# Minibinder variants against a DUF4367 domain-containing protein

The target was a DUF4367 domain-containing protein from Bacillaceae.

Target sequence: MYLQSGYGNVYEELQESKEHFRKNIVLPHRLPPVAFTHSFGRFSDLDGHLNDEFEIEYINEDKPYHHYKILVRPVEFGIKFEDKHITQTVNLRDGSKAIYSTATDRFNLLAFEKDGFQYILSISKDVTTVSKEVLAEIADSVRNN

Starting binder: MKLSEVRLMDKEGNVYVLLLSEDGPAYTLYFIKFDPSGKVLGFMYMMFDKRADAERAYRRSVRALREYLA

Co-folded model of the target and the binder:
């Protein structure tokens, strides 16, 4: 299933994204405090002729609906959140704002921008122990060293 | 809102569902695998800002899945 969709080794896909964007994608240093058994990366084309998105998906083989995903794309290709889809804005430690959205059927999203990229942290609603505050802490761990 | 869906079966009776949906701020492509008894074996998704990109990914995914199952 994942190989047919272009998912592969996280490190290899991250290196492919670096070559495309000519810039390192900085990943969060923290993970949600729940168990995952595997992770997969994907670098993909969003608009037809260039690969424009990097993703990491974390899964649990014993709980197929338990998903955590980090999506990273250039801000110009970012998902636009209309007001009706914004549940709350959250202040991050660096003074920027993140958008928390519960508008998707299966997932809660925290979206923020850093260094020309939009990041979306996506957590399955089935994972009830990961709040918007936990997602904001993960977002705060995306640091330019 | 469901936009497109296909169900494919392998020789063992597992069912693979690809579902394209308009879902809040995004277009979401779901991949779901069921065993012959209907138990979920796998679940994955991709998220897009534009319908055209999601539809293209859907078509590519359907083609790839058919080839994998052949």
């Amino acid at each position: 299933m994942y190989l047919q969709s272009g998912y592969g080794n996280v490190y290899e896909e991250l290196q492919e994204s670096k070559e495309h964007f000519r810039k390192n994608i900085v990943l969060p240093h923290r993970l949600p405090p729940v168990a995952f058994t595997h992770s997969f990366g994907r670098f993909s084309d969003l608009d037809g002729h260039l690969n424009d998105e990097f993703e990491i998906e974390y899964i649990n083989e014993d709980k197929p609906y338990h998903h955590y995903k980090i999506l990273v794309r250039p801000v110009e290709f970012g998902i636009k959140f209309e007001d009706k889809h914004i549940t709350q804005t959250v202040n991050l430690r660096d003074g920027s704002k993140a958008i928390y959205s519960t508008a998707t059927d299966r997932f809660n999203l925290l979206a923020f921008e850093k260094d020309g990229f939009q990041y979306i942290l996506s957590i399955s609603k089935d994972v009830t122990t990961v709040s918007k505050e936990v997602l904001a802490e993960i977002a705060d761990s995306v640091r330019n060293n | 809102m469901k936009l497109s869906e296909v169900r494919l079966m392998d020789k063992e009776g597992n069912v693979y569902v690809l579902l394209l949906s308009e879902d809040g701020p995004a277009y979401t492509l779901y991949f779901i695998k069921f065993d012959p008894s209907g138990k979920v074996l796998g679940f994955m998704y991709m998220m897009f800002d534009k319908r055209a990109d999601a539809e293209r990914a859907y078509r590519r995914s359907v083609r790839a899945l058919r080839e994998y199952l052949a």

All structures and binding effects described here were predicted by computation, and none was measured in an experiment.

## Round 1: R56L

The binder's R56, in the helix, only grazed target L46 and D47. Leucine left the score essentially unchanged, and the starting design remained the running best. L56 made no lasting contact, which suggested that the arginine had contributed little in this design.

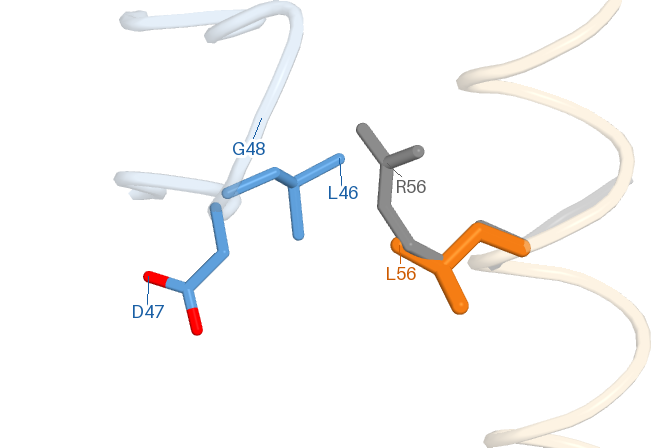
R56L near target L46 and D47, with the old side chain gray, the new one orange and target residues blue. In every panel, a dashed line is a polar contact in that particular model; only those that persist from model to model count as bonds in the text.

## Round 2: D23H+Y45E

Binder D23, in strand 2, lay against target T104 and D105 and hydrogen-bonded to the D105 backbone. Binder Y45, in strand 4, touched target K69 and F107, with a backbone hydrogen bond to K69 and another bond to S122. The pair was far inferior by the score and was dropped. The binder could no longer be placed reliably. Losing the aromatic ring was a plausible cause, though neither mutation was tested alone.

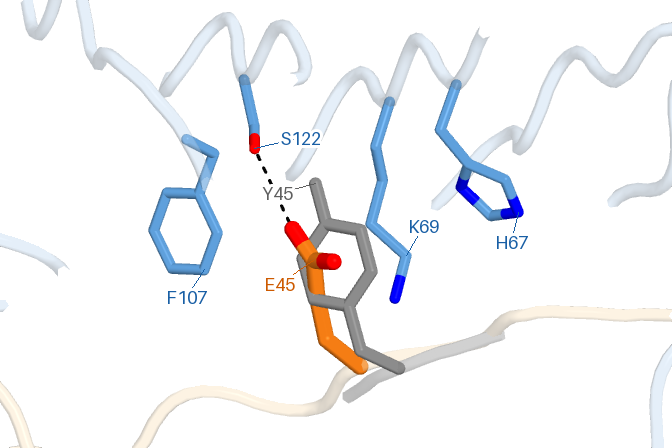
Y45E with target H67, K69, F107 and S122.

## Round 3: D23H+M47W

D23H was next paired with a mutation of M47, in strand 4, which contacted target I79 and L109 and made a backbone hydrogen bond to R73. By the score, this variant was inferior to the running best. H23 and W47 kept their predecessors' packing partners, and W47 added target L71, but the bonds to D105 and R73 disappeared. Either loss may have mattered.

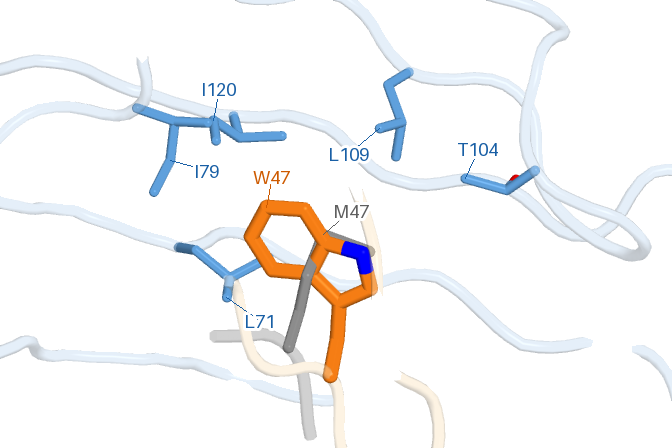
M47W among target L71, I79 and L109.

## Round 4: M44D

Binder M44, in strand 4, rested on target Y2, S5 and Y7. Aspartate proved superior by the score and gave the new running best. D44 touched target L3, hydrogen-bonded to Y7 and formed a salt bridge with K69. These polar interactions probably outweighed repulsion from the target's nearby E57.

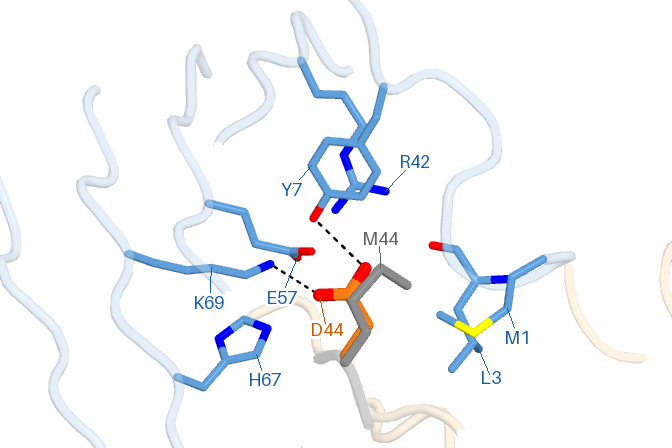
M44D with target L3, Y7, E57 and K69.

## Round 5: M47W

With D44 in place, binder M47 lay against target L71 and L109 and bonded to R73 through the backbone. Tryptophan was far inferior by the score and was not kept. W47 retained that bond and reached target I79, T104, L109 and I120, but binder A26 and D49 lost contact with I79. The rigid, bulky ring probably fitted this hydrophobic patch only by displacing neighbouring parts of the binder.

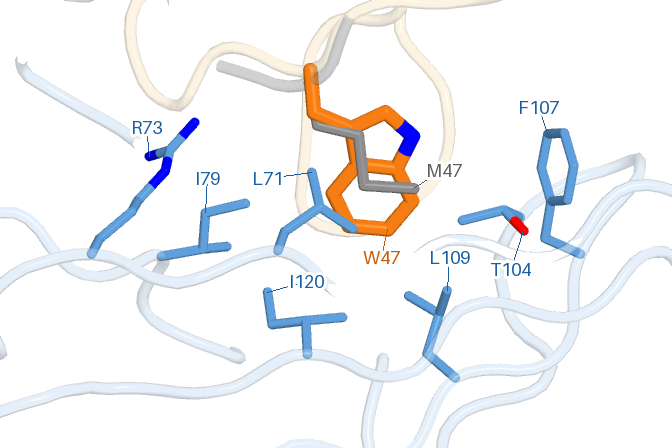
M47W with target L71, R73, I79, L109 and I120.

## Round 6: F34W

In strand 3, binder F34 made only glancing contact with target Y65. The variant scored level with the running best and was set aside. W34 touched Y65 just as lightly, so the larger ring apparently found nothing more to cover.

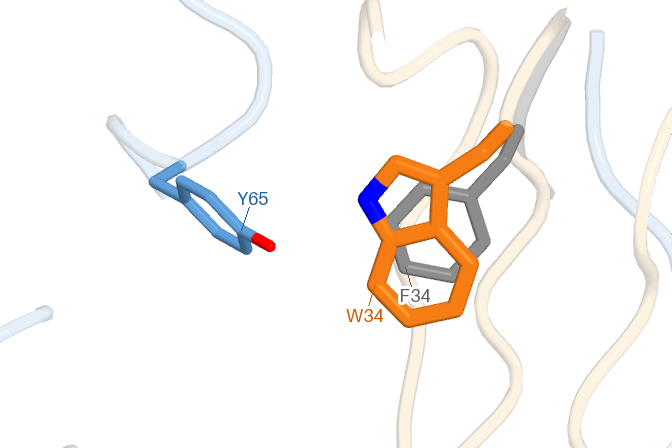
F34W beside target Y65.

## Round 7: D49Q

The binder's loop residue D49 touched target G78 and I79, formed a salt bridge with K80 and hydrogen-bonded to its backbone. Glutamine made no real difference to the score, so D49 stayed. Q49 lost the salt bridge but kept the hydrogen bond and lay against I79 and K80, suggesting that the charge was dispensable.

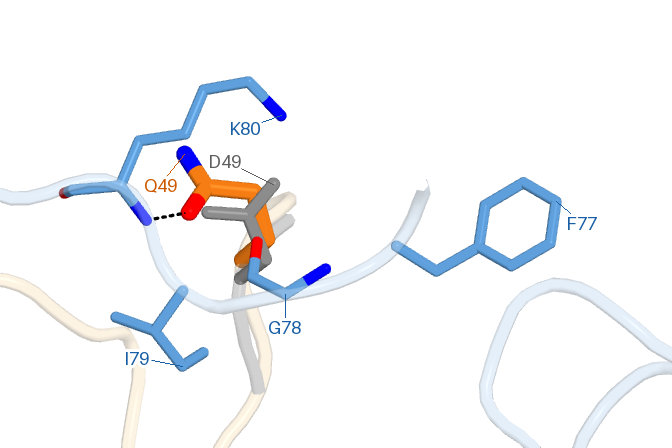
D49Q beside target G78, I79 and K80.

## Round 8: T28I+D53S

Binder T28, in strand 3, had no stable target contact, while D53, in the helix, hydrogen-bonded to target N51. By the score the pair was superior, and it joined D44 in the running best. I28 settled against target T104 and F107, and S53 hydrogen-bonded to target D47. Added hydrophobic packing could have helped, as could removing a negative charge near D47, but the two effects were not separated.

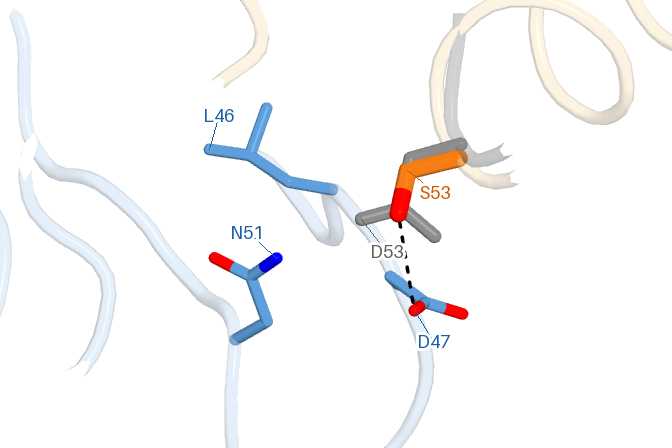
D53S with target L46, D47 and N51.

## Round 9: G42K

Binder G42, in strand 4, just brushed target L3. Lysine scored about the same, leaving the running best in place. K42 scarcely reached target M1, so its long, charged side chain seemed to have no useful partner.

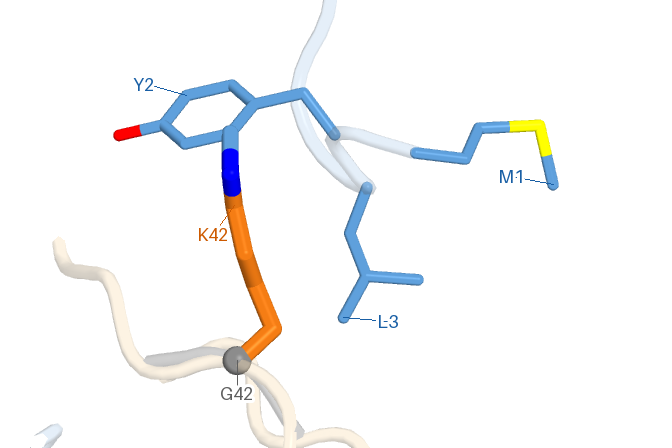
G42K near target M1, Y2 and L3.

## Round 10: F43S+M46T

In strand 4, binder F43 sat against target H67, R106 and F107, while M46 skimmed target Q4, R42, S44 and L46. The result was inferior by the score and was discarded. S43 made hydrogen bonds with target Y2, P64 and H67, and T46 made one with R42. These bonds may have failed to repay the lost aromatic packing, although M46T could also have carried a cost.

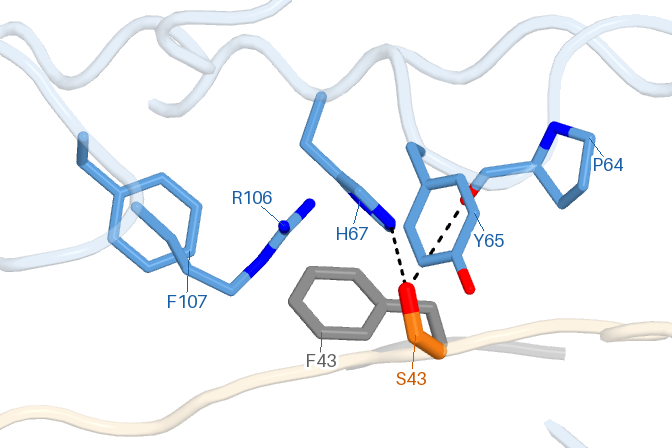
F43S with target P64, H67, R106 and F107.

## Round 11: I32T+A54G

Binder I32, in strand 3, lightly touched target L3, and A54, in the helix, had no persistent contact. The score hardly moved, and neither mutation was retained. T32 only grazed target Y65 and G54 found no partner, consistent with both positions lying outside the main interface.

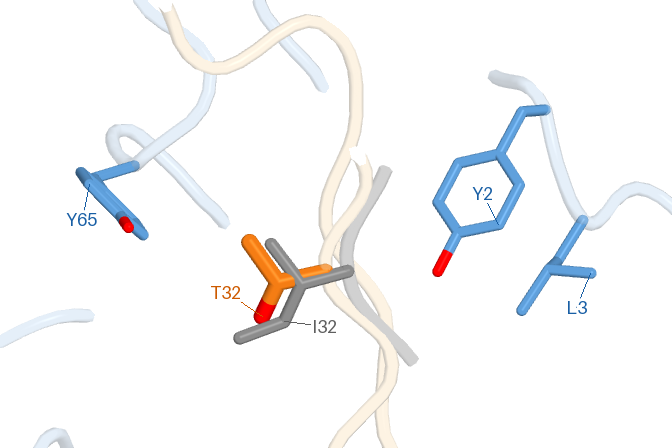
I32T near target Y2, L3 and Y65.

## Round 12: G42K+A54G

This round combined mutations at binder G42, marginally in contact with target L3, and A54, which had no regular partner. The variant was on a par with the running best by the score and did not replace it. Neither new residue engaged the target steadily, which probably explained the tolerance.

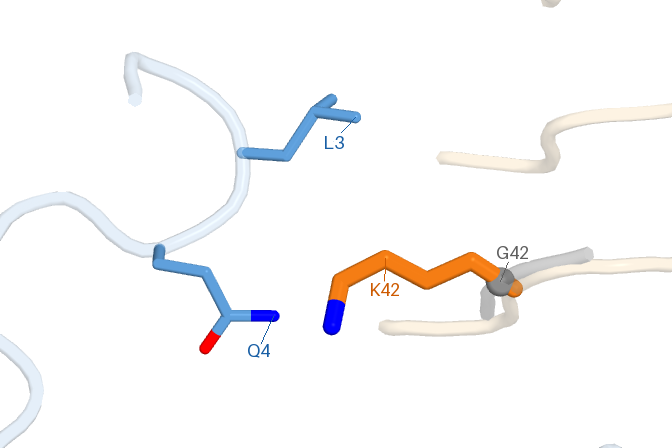
G42K near target L3 and Q4.

## Round 13: I32T

Binder I32, with its faint contact to target L3, was now mutated alone. The score was much as before, and isoleucine stayed. T32 held no lasting contact, and binder Y16 and K33 came away from L3, suggesting that those contacts counted for little.

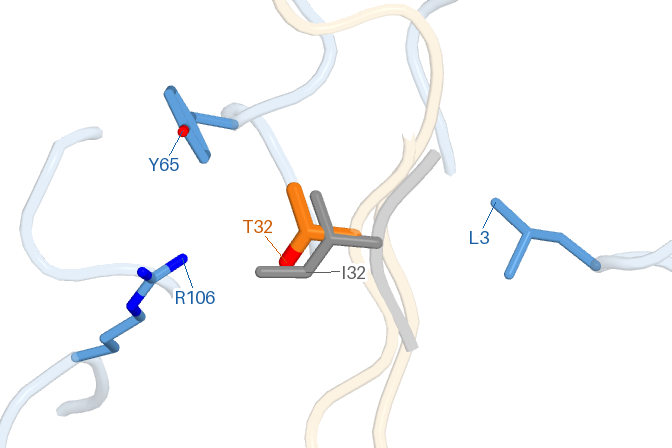
I32T with target L3, Y65 and R106.

## Round 14: D44M+S53D

Both mutations restored starting residues. Binder D44 by now had hydrogen bonds to target Q4 and Y7 and salt bridges with R42 and K69, while binder S53 bonded to target D47. This variant was far inferior by the score, and the running best stood. M44 still touched Q4 and Y7 but made none of the polar bonds, and D53 hardly reached target N51. Together with round 4, this pointed to the aspartate at 44 as important, while the share of position 53 remained uncertain.

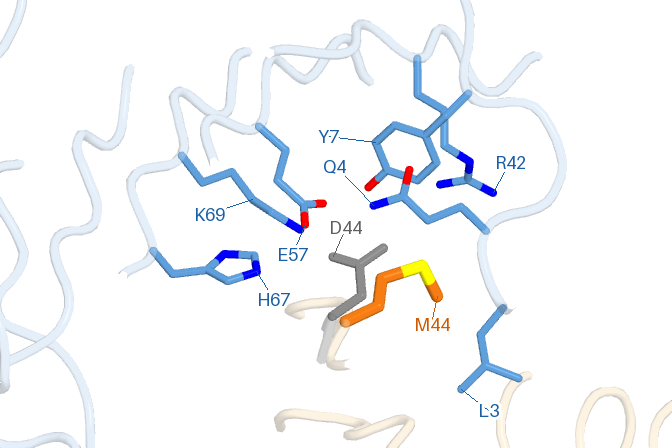
D44M among target Q4, Y7, R42 and K69.

## Round 15: R56K

In the running best, binder R56 formed a salt bridge with target D47. Lysine was comparable by the score and was not adopted. K56 only brushed D47, so the bridge appeared to add little.

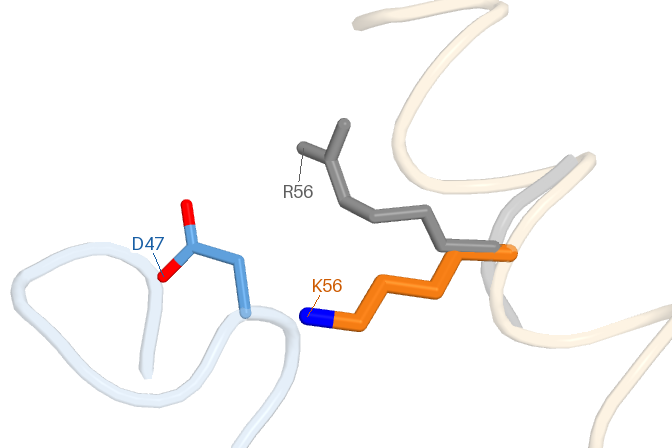
R56K beside target D47.

## Round 16: D49Q

Binder D49 now hydrogen-bonded to target N51 and rested on F77 and I79. Scoring put glutamine roughly even with the running best, which kept its aspartate. Q49 contacted target I79 and K80 and bonded to the K80 backbone, apparently an exchange of similar value.

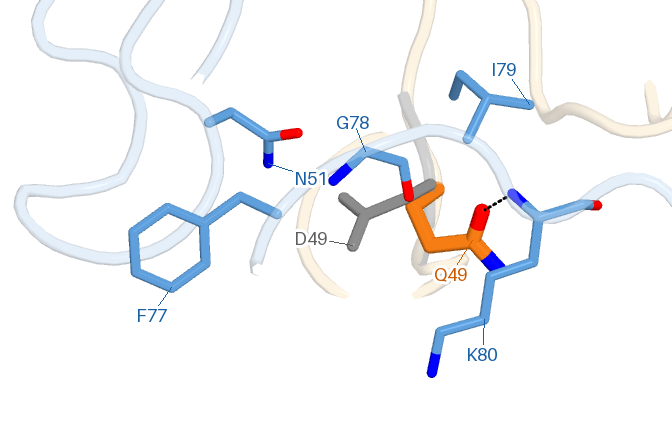
D49Q with target N51, F77, I79 and K80.

## Round 17: F48L

Binder F48, in strand 4, leaned on target L46. Leucine was neither superior nor inferior by the score, and F48 remained. L48 made only slight contact with target L46, N51, R73 and I79, while binder Y45 and M46 gained contacts with target Q4. Either the ring mattered little or these gains offset its loss.

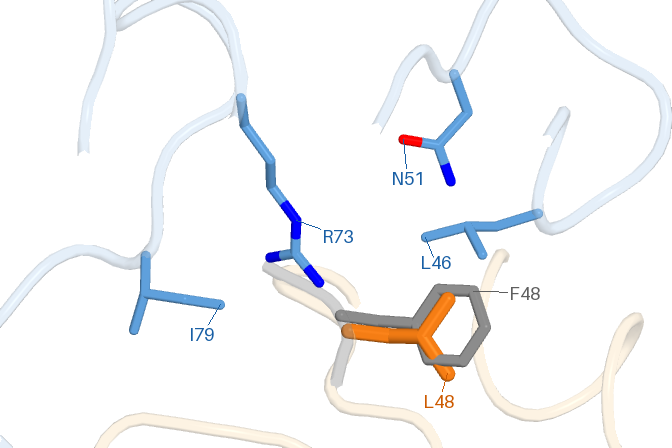
F48L near target L46, N51, R73 and I79.

## Round 18: V40R+Y45K

The binder's loop residue V40 touched target P64. Binder Y45 lay against target H67, K69 and F107, with hydrogen bonds to K69 and S122. By the score, the pair was far inferior to the running best. No dependable binding arrangement was predicted. As in round 2, a charged residue had replaced the tyrosine, making that the likelier cause, but V40R could not be excluded.

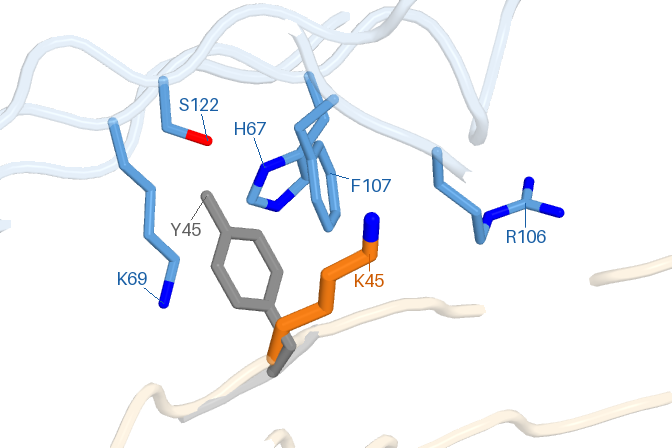
Y45K, laid onto the earlier design's pose, with target H67, K69, F107 and S122.

## The best design and what the predictions favored

The best design came from round 8, carried T28I+M44D+D53S and had a confidently predicted interface. It was far superior to the start by the score.

Final binder: MKLSEVRLMDKEGNVYVLLLSEDGPAYILYFIKFDPSGKVLGFDYMMFDKRASAERAYRRSVRALREYLA

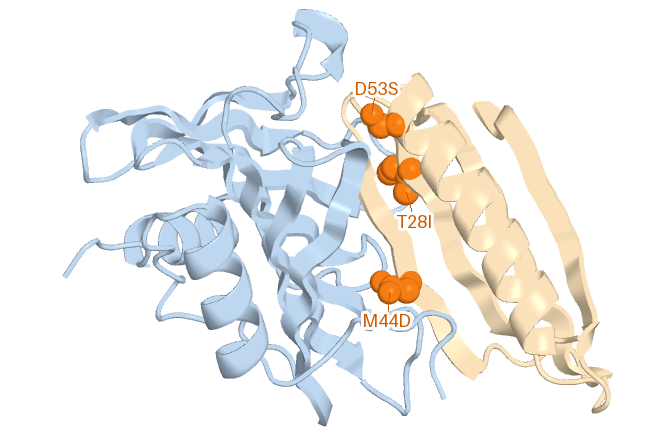
The final complex, with the target pale blue, the binder pale orange and side chains that differ from the start as orange spheres.

The predictions favored an interface built around binder strand 4. The clearest preferences were aspartate at 44, facing target Q4, Y7, R42 and K69, and flexible methionine at 47, against target L71, I79 and L109. Aromatic residues at binder 43 and 45, beside target H67 and F107, also appeared important, though the evidence came only from paired mutations. Hydrophobic I28 and small, polar S53 on the binder were favored as a pair.

The predictions argued against tryptophan at 47 and methionine at 44, and probably against a charge at 45 or serine at 43. The substitutions tried at binder positions 32, 34, 42, 48, 49, 54 and 56 left predicted binding about the same.